# Stepwise mutation of a nanobody against a Pseudomonas DUF7683 domain-containing protein

The target is a DUF7683 domain-containing protein from Pseudomonas.

Target sequence, possibly a single domain: MKHKIMGVVDGDDFATYETTLGIDGEALAKIMNWSQKEDHLYDYELSAAQIEALEKACSIELPRNLLLFLTSSN

Starting nanobody, numbered sequentially rather than by an antibody scheme: QLQLVESGGGLVQAGGSLRLSCTASGSAYYMGWFRQGPGKEREFVAVINLRFGNIYYVDSVKGRFTISRDNAKNTLYLQMNSLKSEDTAVYYCAADVGFNRPEFDYWGKGTRVTVSS

Folding the sequences together gives this model.
Amino acid sequence: MKHKIMGVVDGDDFATYETTLGIDGEALAKIMNWSQKEDHLYDYELSAAQIEALEKACSIELPRNLLLFLTSSN
Amino acid sequence: QLQLVESGGGLVQAGGSLRLSCTASGSAYYMGWFRQGPGKEREFVAVINLRFGNIYYVDSVKGRFTISRDNAKNTLYLQMNSLKSEDTAVYYCAADVGFNRPEFDYWGKGTRVTVSS
Repeated sequence: MKHKIMGVVDGDDFATYETTLGIDGEALAKIMNWSQKEDHLYDYELSAAQIEALEKACSIELPRNLLLFLTSSN
Repeated sequence: QLQLVESGGGLVQAGGSLRLSCTASGSAYYMGWFRQGPGKEREFVAVINLRFGNIYYVDSVKGRFTISRDNAKNTLYLQMNSLKSEDTAVYYCAADVGFNRPEFDYWGKGTRVTVSS
């Protein structure tokens, strides 16, 4: 399973930013508060707290000038 | 009211291929394929997020089935390769116009796929 962060300028439907997360699924599920199998089908707009947690967990820097979404694919 | 029309079902021998089509009358956030085999509950097959392009398959079809779309024709495709008898089912196109949670509210009437040995 692949997890990506998609960044969108507020008011647009197109991503102008994309990065793949290097994170283990259990750690990601805790950050996202996922509890069900189908939770991977959704796109999730990230809160500021979730962005900070992902930056720490993945040792990355995420843009704050975009709306950020977590997406999943297999 | 979003309408979905499937086509492309038929009879095919095991190991063969079919391509299903689903034409939508409007926009959706998610589109996907479900199937219902004889005497079974309807099951998820594949979904595409039309906003970001991410795709998810059920494990039993991954590597054999490919979902894709033609935005100009507002059409979703399911390319089914290396078909097996357990793929025999009525295949339904489904769509969700709600963001954040795919609750597929719109369904086609289905197209029958029969895989013979």

All structures and binding effects described here are computational predictions, not measurements.

## Step 1: Tyr30→Asn + Ile55→Thr + Phe99→Tyr

These mutations, one per complementarity-determining region (CDR), are predicted to destabilize the complex greatly. In the starting design, binder Tyr30 hydrogen-bonds to the backbone of target Asp43, Ile55 pairs backbones with target Asn74, and Phe99 rests against target Phe69. The variant cannot be placed reliably, so contacts do not reveal the cause. The starting design remains the incumbent, the best design so far.

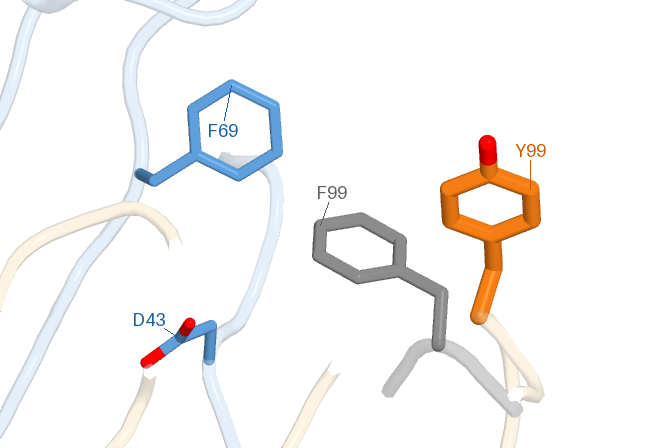
Phe99→Tyr near target Asp43 and Phe69, overlaid on the incumbent's pose, with the old side chain gray, the new one orange and target residues blue. Dashes in these pictures mark polar contacts in a single prediction; the text follows the consensus of the predictions, so the two can differ.

## Step 2: Arg51→Asn + Asn100→Ile + Pro102→Tyr

The predicted effect is negative, and the incumbent stays. Binder Arg51 in CDR2 and Asn100 in CDR3 only graze the target, whereas Pro102 lies against target Tyr42. Replacing proline may cost both that contact and loop rigidity, but the variant's binding mode is uncertain.

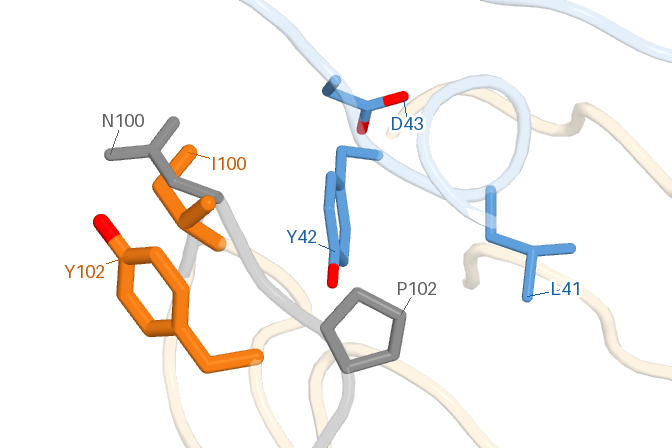
Pro102→Tyr and Asn100→Ile, overlaid on the incumbent's pose, with target Leu41, Tyr42 and Asp43.

## Step 3: Tyr30→Ile + Asn49→Tyr + Asn100→Phe

This variant is a much poorer predicted binder and is discarded. Binder Tyr30 and Asn49 both hydrogen-bond to target Asp43. An isoleucine side chain cannot form such a bond, and tyrosine at 49 may be too long for the space. Without a dependable model of the variant, both explanations are tentative.

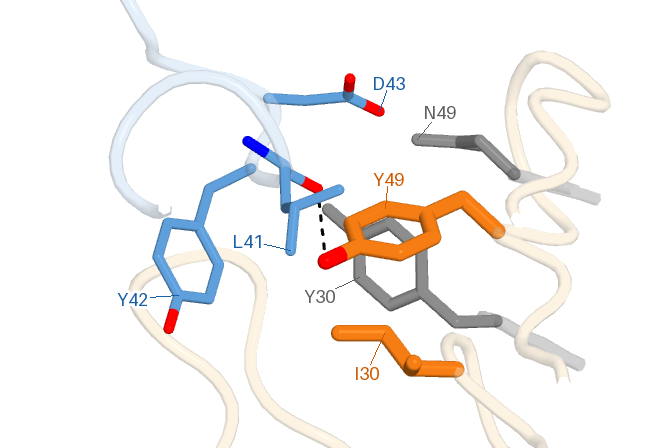
Asn49→Tyr and Tyr30→Ile beside target Leu41, Tyr42 and Asp43.

## Step 4: Phe52→Leu + Asn54→Asp + Tyr56→Trp

This CDR2 combination is predicted to be highly damaging and is not kept. Binder Phe52 covers a largely nonpolar patch formed by target Met6, Val8, Phe69 and Thr71, and also meets Asp43. Binder Asn54 hydrogen-bonds to the backbone of target Ser72, while Tyr56 contacts target Met1, Leu41, Ser73 and Asn74. No reliable arrangement emerges for the variant. Leucine may cover too little of the patch, aspartate lacks asparagine's hydrogen-bond donor, and tryptophan may crowd its site.

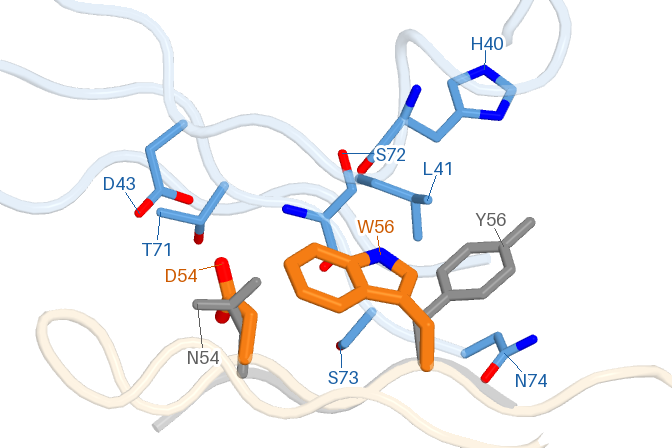
Tyr56→Trp and Asn54→Asp, overlaid on the incumbent's pose, with target residues including Leu41 and Thr71 through Asn74.

## Step 5: Asn49→Ser + Asn54→Ser + Phe99→Tyr

These mutations are predicted to stabilize the complex greatly, and the variant becomes the incumbent. Binder Ser49 preserves the hydrogen bond to target Asp43, Ser54 bonds to target Thr71 instead of the Ser72 backbone, and Tyr99 stays against target Phe69. Elsewhere, binder Tyr30 gains contact with target Asp43, while Arg101 leaves target Tyr42. The shorter serines may allow a closer fit while still satisfying polar partners, although no mutation can be credited alone.

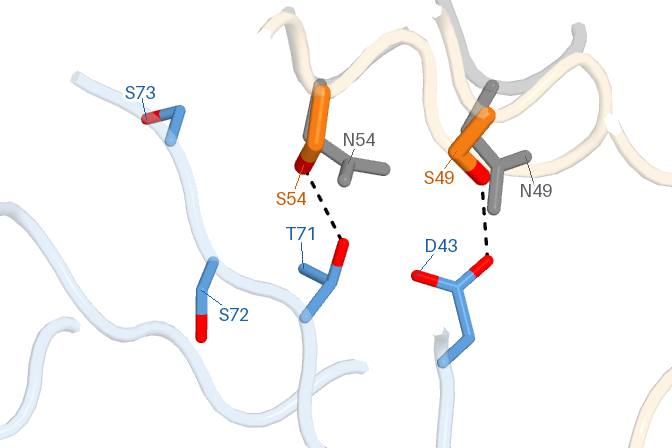
Asn54→Ser and Asn49→Ser with target Asp43, Thr71, Ser72 and Ser73.

## Step 6: Ser49→Tyr + Arg51→Lys + Tyr99→Asn

Here the predicted effect is strongly negative, leaving the incumbent in place. In the incumbent, Ser49 bonds to target Asp43, and both Arg51 and Tyr99 lean on target Phe69. The variant's placement is unresolved. Bulk at position 49 is a suspect, as in step 3, and so is the loss of the ring at 99.

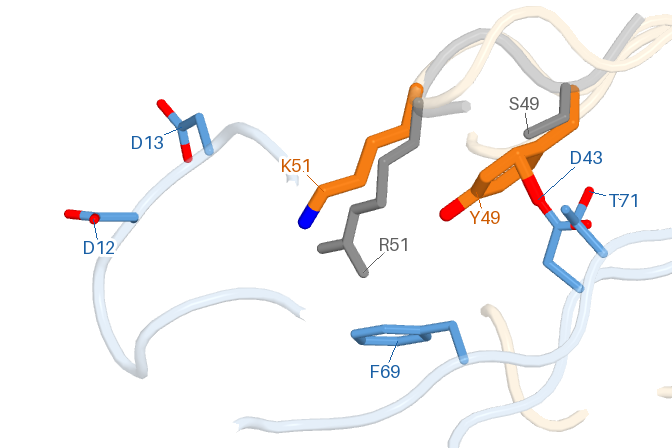
Ser49→Tyr and Arg51→Lys with target Asp12, Asp13, Asp43, Phe69 and Thr71.

## Step 7: Ser54→Ala

The alanine variant is a poorer predicted binder, so serine stays. Removing the hydroxyl eliminates the hydrogen bond to target Thr71 and leaves only glancing contact. Binder Phe52 also loses its contact with Thr71. This isolated change suggests that the hydroxyl helps seat the surrounding loop, and that small size alone is insufficient.

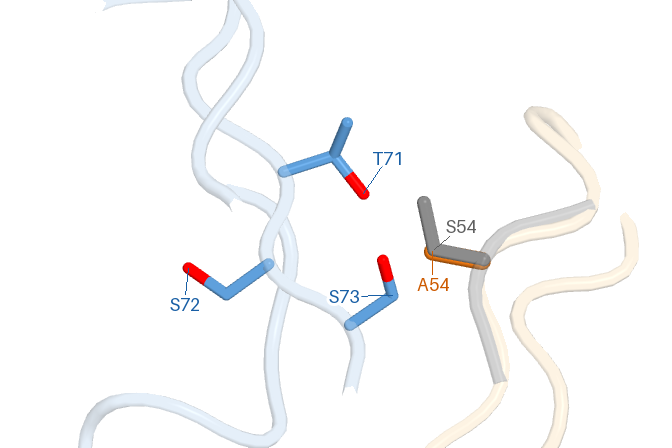
Ser54→Ala beside target Thr71, Ser72 and Ser73.

## Step 8: Phe52→Leu + Tyr99→Asp + Phe104→Val

The trio is predicted to destabilize the complex severely and is dropped. It removes three binder rings: Phe52 from the nonpolar patch, Tyr99 from target Phe69 and Phe104 from target Tyr42. Reduced packing and a new charge beside Phe69 are plausible costs, though the variant yields no trustworthy complex to inspect.

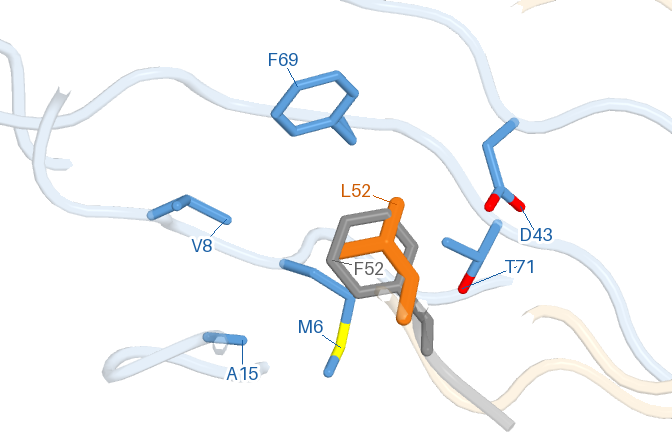
Phe52→Leu among target Met6, Val8, Ala15, Asp43, Phe69 and Thr71.

## Step 9: Ile55→Thr

This mutation is predicted to be advantageous and joins the incumbent. Binder Thr55 retains the backbone pairing with target Asn74 and adds a backbone hydrogen bond to target Ser73. Meanwhile, binder Tyr56 loses its bond to target His40 and its contact with Ser73, and binder Lys62 loses its bond to Asn74. Because the new bond uses the backbone, threonine may act indirectly, by adjusting how this strand meets the target's C-terminal end.

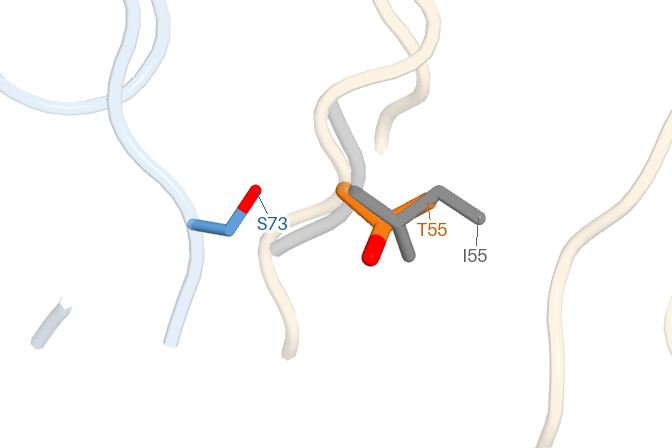
Ile55→Thr next to target Ser73.

## Step 10: Phe52→Met + Thr55→Gln + Asp96→Leu

The result is a far poorer predicted binder, and it is set aside. Binder Met52 reaches most of the patch but misses target Val8 and Ala15, which phenylalanine covers. Gln55 gives up the bond to target Ser73. In CDR3, Leu96 gains contact with target Tyr42 as Pro102 loses it. Binder Tyr56 regains its bond to target His40, but framework Val47 leaves target Leu41. Incomplete coverage of the patch is a plausible contributor.

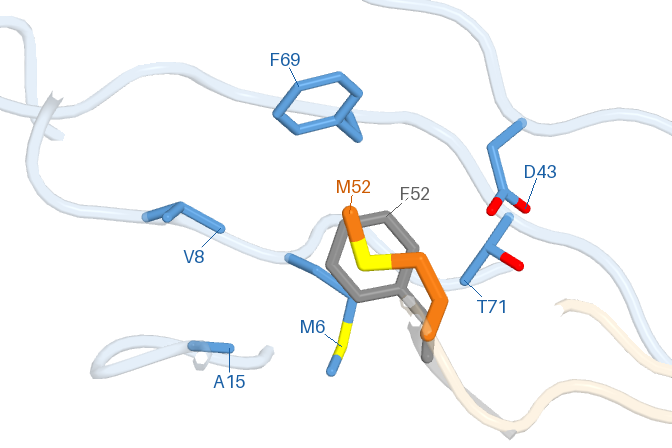
Phe52→Met among target Met6, Val8, Ala15, Asp43, Phe69 and Thr71.

## Step 11: Tyr30→Met + Phe52→Arg + Tyr56→Asn

These changes are predicted to be very damaging, and none is retained. They remove the binder's rings from target Tyr42 and Asp43, from the nonpolar patch, and from the surface around target Met1 and Leu41. The variant has no well-defined binding mode, but burying a charged arginine in place of Phe52 would probably be costly.

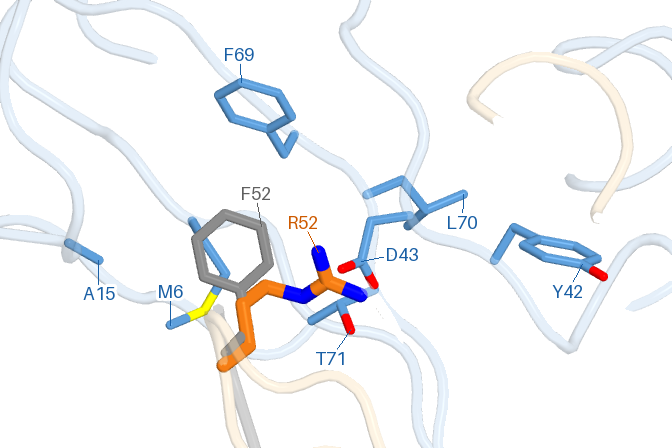
Phe52→Arg, overlaid on the incumbent's pose, with target residues including Met6, Ala15, Asp43 and Phe69.

## Step 12: Asp96→Arg

The predicted effect of this charge reversal is negative, so the incumbent is unchanged. Binder Asp96 only skims target Tyr42, whereas the longer arginine lies against it. That added contact does not explain the decline.

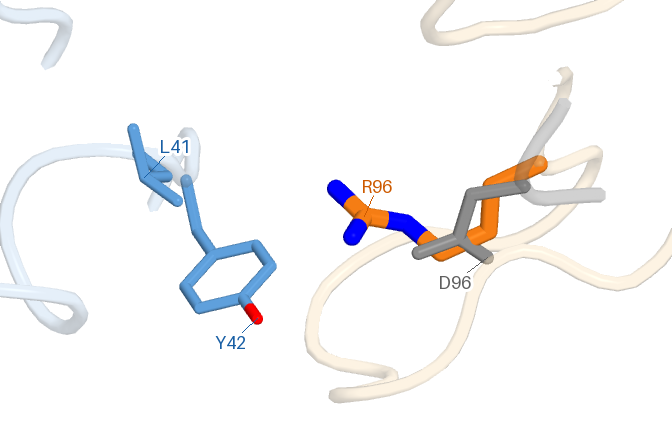
Asp96→Arg near target Leu41 and Tyr42.

## Step 13: Glu103→Gly

Glycine is predicted to be tolerated, with essentially no change, and the incumbent stays. The marginal contact of binder Glu103 with target Tyr42 disappears, as does a backbone hydrogen bond from binder Pro102 to the same residue. The glutamate side chain appears to contribute little.

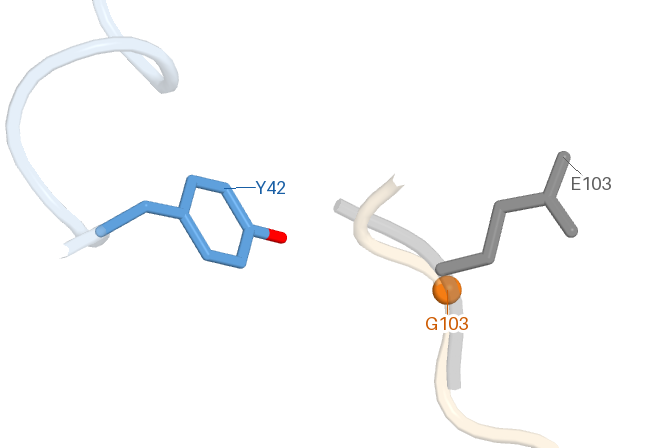
Glu103→Gly near target Tyr42.

## Step 14: Tyr30→Asn + Asp96→Arg + Glu103→Gly

Together these mutations are predicted to stabilize the complex, and all are carried forward. Binder Asn30 keeps the contact with target Tyr42 and the hydrogen bond to the Asp43 backbone. Binder Arg96 now bonds to that backbone too while resting on Tyr42, and the Gly103 backbone takes over from Pro102 in bonding to Tyr42. Binder Tyr56 recovers its links to target His40 and Ser73, and Tyr99 reaches target Asp43, although Thr55 loses its Ser73 bond.

Arg96 alone is unfavorable and Gly103 alone is neutral. Shrinking residue 30 may make room for the arginine, but Asn30 is not tested alone, so this cooperation is an inference.

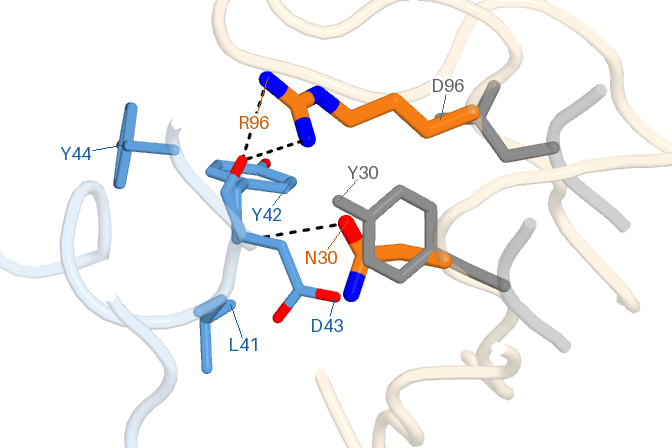
Tyr30→Asn and Asp96→Arg with target Leu41 through Tyr44.

## Step 15: Asn30→His + Thr55→Leu + Pro102→Tyr

This variant is a poorer predicted binder and is not adopted. Binder His30 and Leu55 maintain their predecessors' hydrogen bonds, Tyr102 remains peripheral, and Phe44 gains contact with target Glu38. However, binder Arg96 loses its bond to the target Asp43 backbone, possibly displaced by the larger histidine.

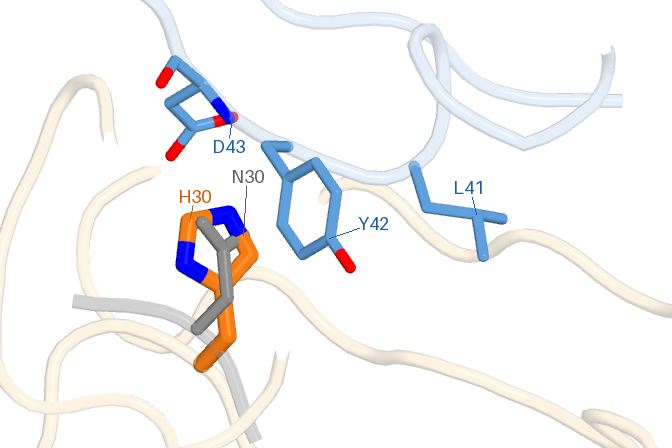
Asn30→His beside target Leu41, Tyr42 and Asp43.

## Step 16: Asn30→Tyr + Ser54→Asn + Gly103→Pro

The combination is predicted to destabilize the complex markedly, and the incumbent stands. Neither binder Tyr30 nor Arg96 now bonds to the target Asp43 backbone. Asn54 trades target Thr71 for the Ser72 backbone, and Phe52 slips off target Ala15. Pro103, which has no backbone NH, loses the bond to target Tyr42. Any of these losses may contribute.

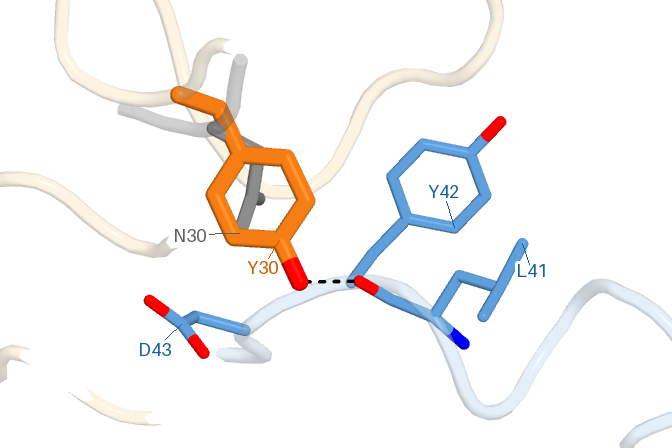
Asn30→Tyr beside target Leu41, Tyr42 and Asp43.

## Step 17: Asn30→Arg

This single mutation is predicted to be highly damaging and is rejected. Binder Arg30 forms a salt bridge with target Asp43 and bonds to the Leu41 backbone instead of the Asp43 backbone. Binder Arg96, however, loses both its Tyr42 contact and its Asp43 bond. The two arginines probably compete for space and repel each other, so a new salt bridge can cost more than it brings.

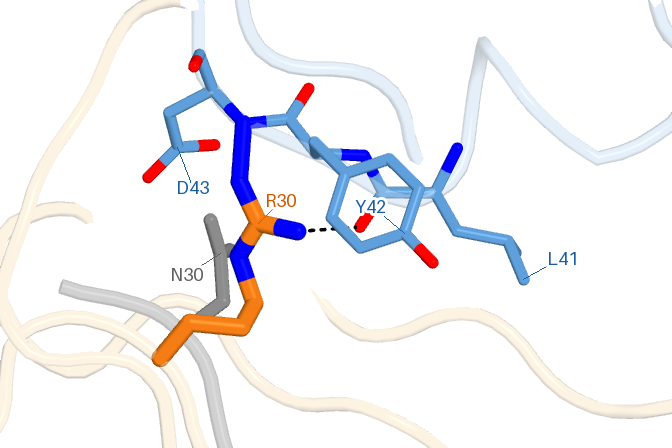
Asn30→Arg beside target Leu41, Tyr42 and Asp43.

## The final design and what the predictions favor

The best design comes from step 14 and is a far better predicted binder than the start, with a confidently modelled interface. It carries Tyr30→Asn + Asn49→Ser + Asn54→Ser + Ile55→Thr + Asp96→Arg + Phe99→Tyr + Glu103→Gly.

Final sequence: QLQLVESGGGLVQAGGSLRLSCTASGSAYNMGWFRQGPGKEREFVAVISLRFGSTYYVDSVKGRFTISRDNAKNTLYLQMNSLKSEDTAVYYCAARVGYNRPGFDYWGKGTRVTVSS

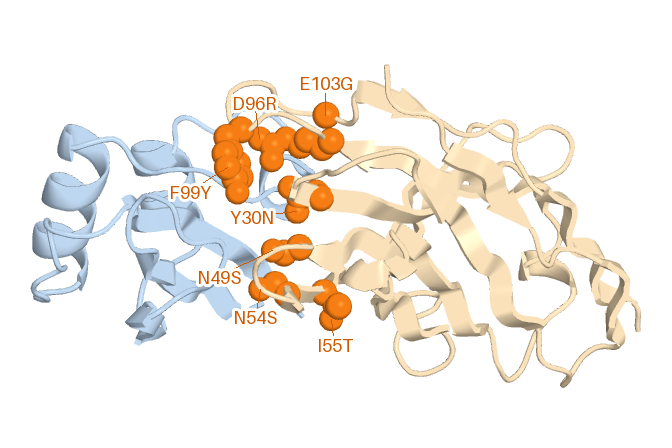
The final complex, with the target pale blue, the binder pale orange and side chains that differ from the start as orange spheres.

The predictions favor aromatic side chains over the target's nonpolar surfaces. Binder Phe52 covers the patch around target Met6, Val8, Ala15 and Phe69. Tyr56 meets target Met1, His40 and Leu41, with framework Phe44 and Val47 also against Leu41. Tyr99 lies on target Phe69, and Phe104 on target Tyr42. Every replacement of Phe52 or Tyr56 fares much worse, although always alongside other mutations.

At the polar sites, the models prefer compact hydrogen-bonding residues: binder Ser49 for target Asp43, Ser54 for target Thr71, and Asn30 for the Asp43 backbone. Arg96 is favored in the company of Asn30 and Gly103, and threonine is preferred to isoleucine at 55, where the binder pairs backbones with target Asn74.

The predictions argue against removing the interface rings, placing tyrosine at 49, deleting the hydroxyl at 54, or putting a bulky or positively charged residue at 30 alongside Arg96.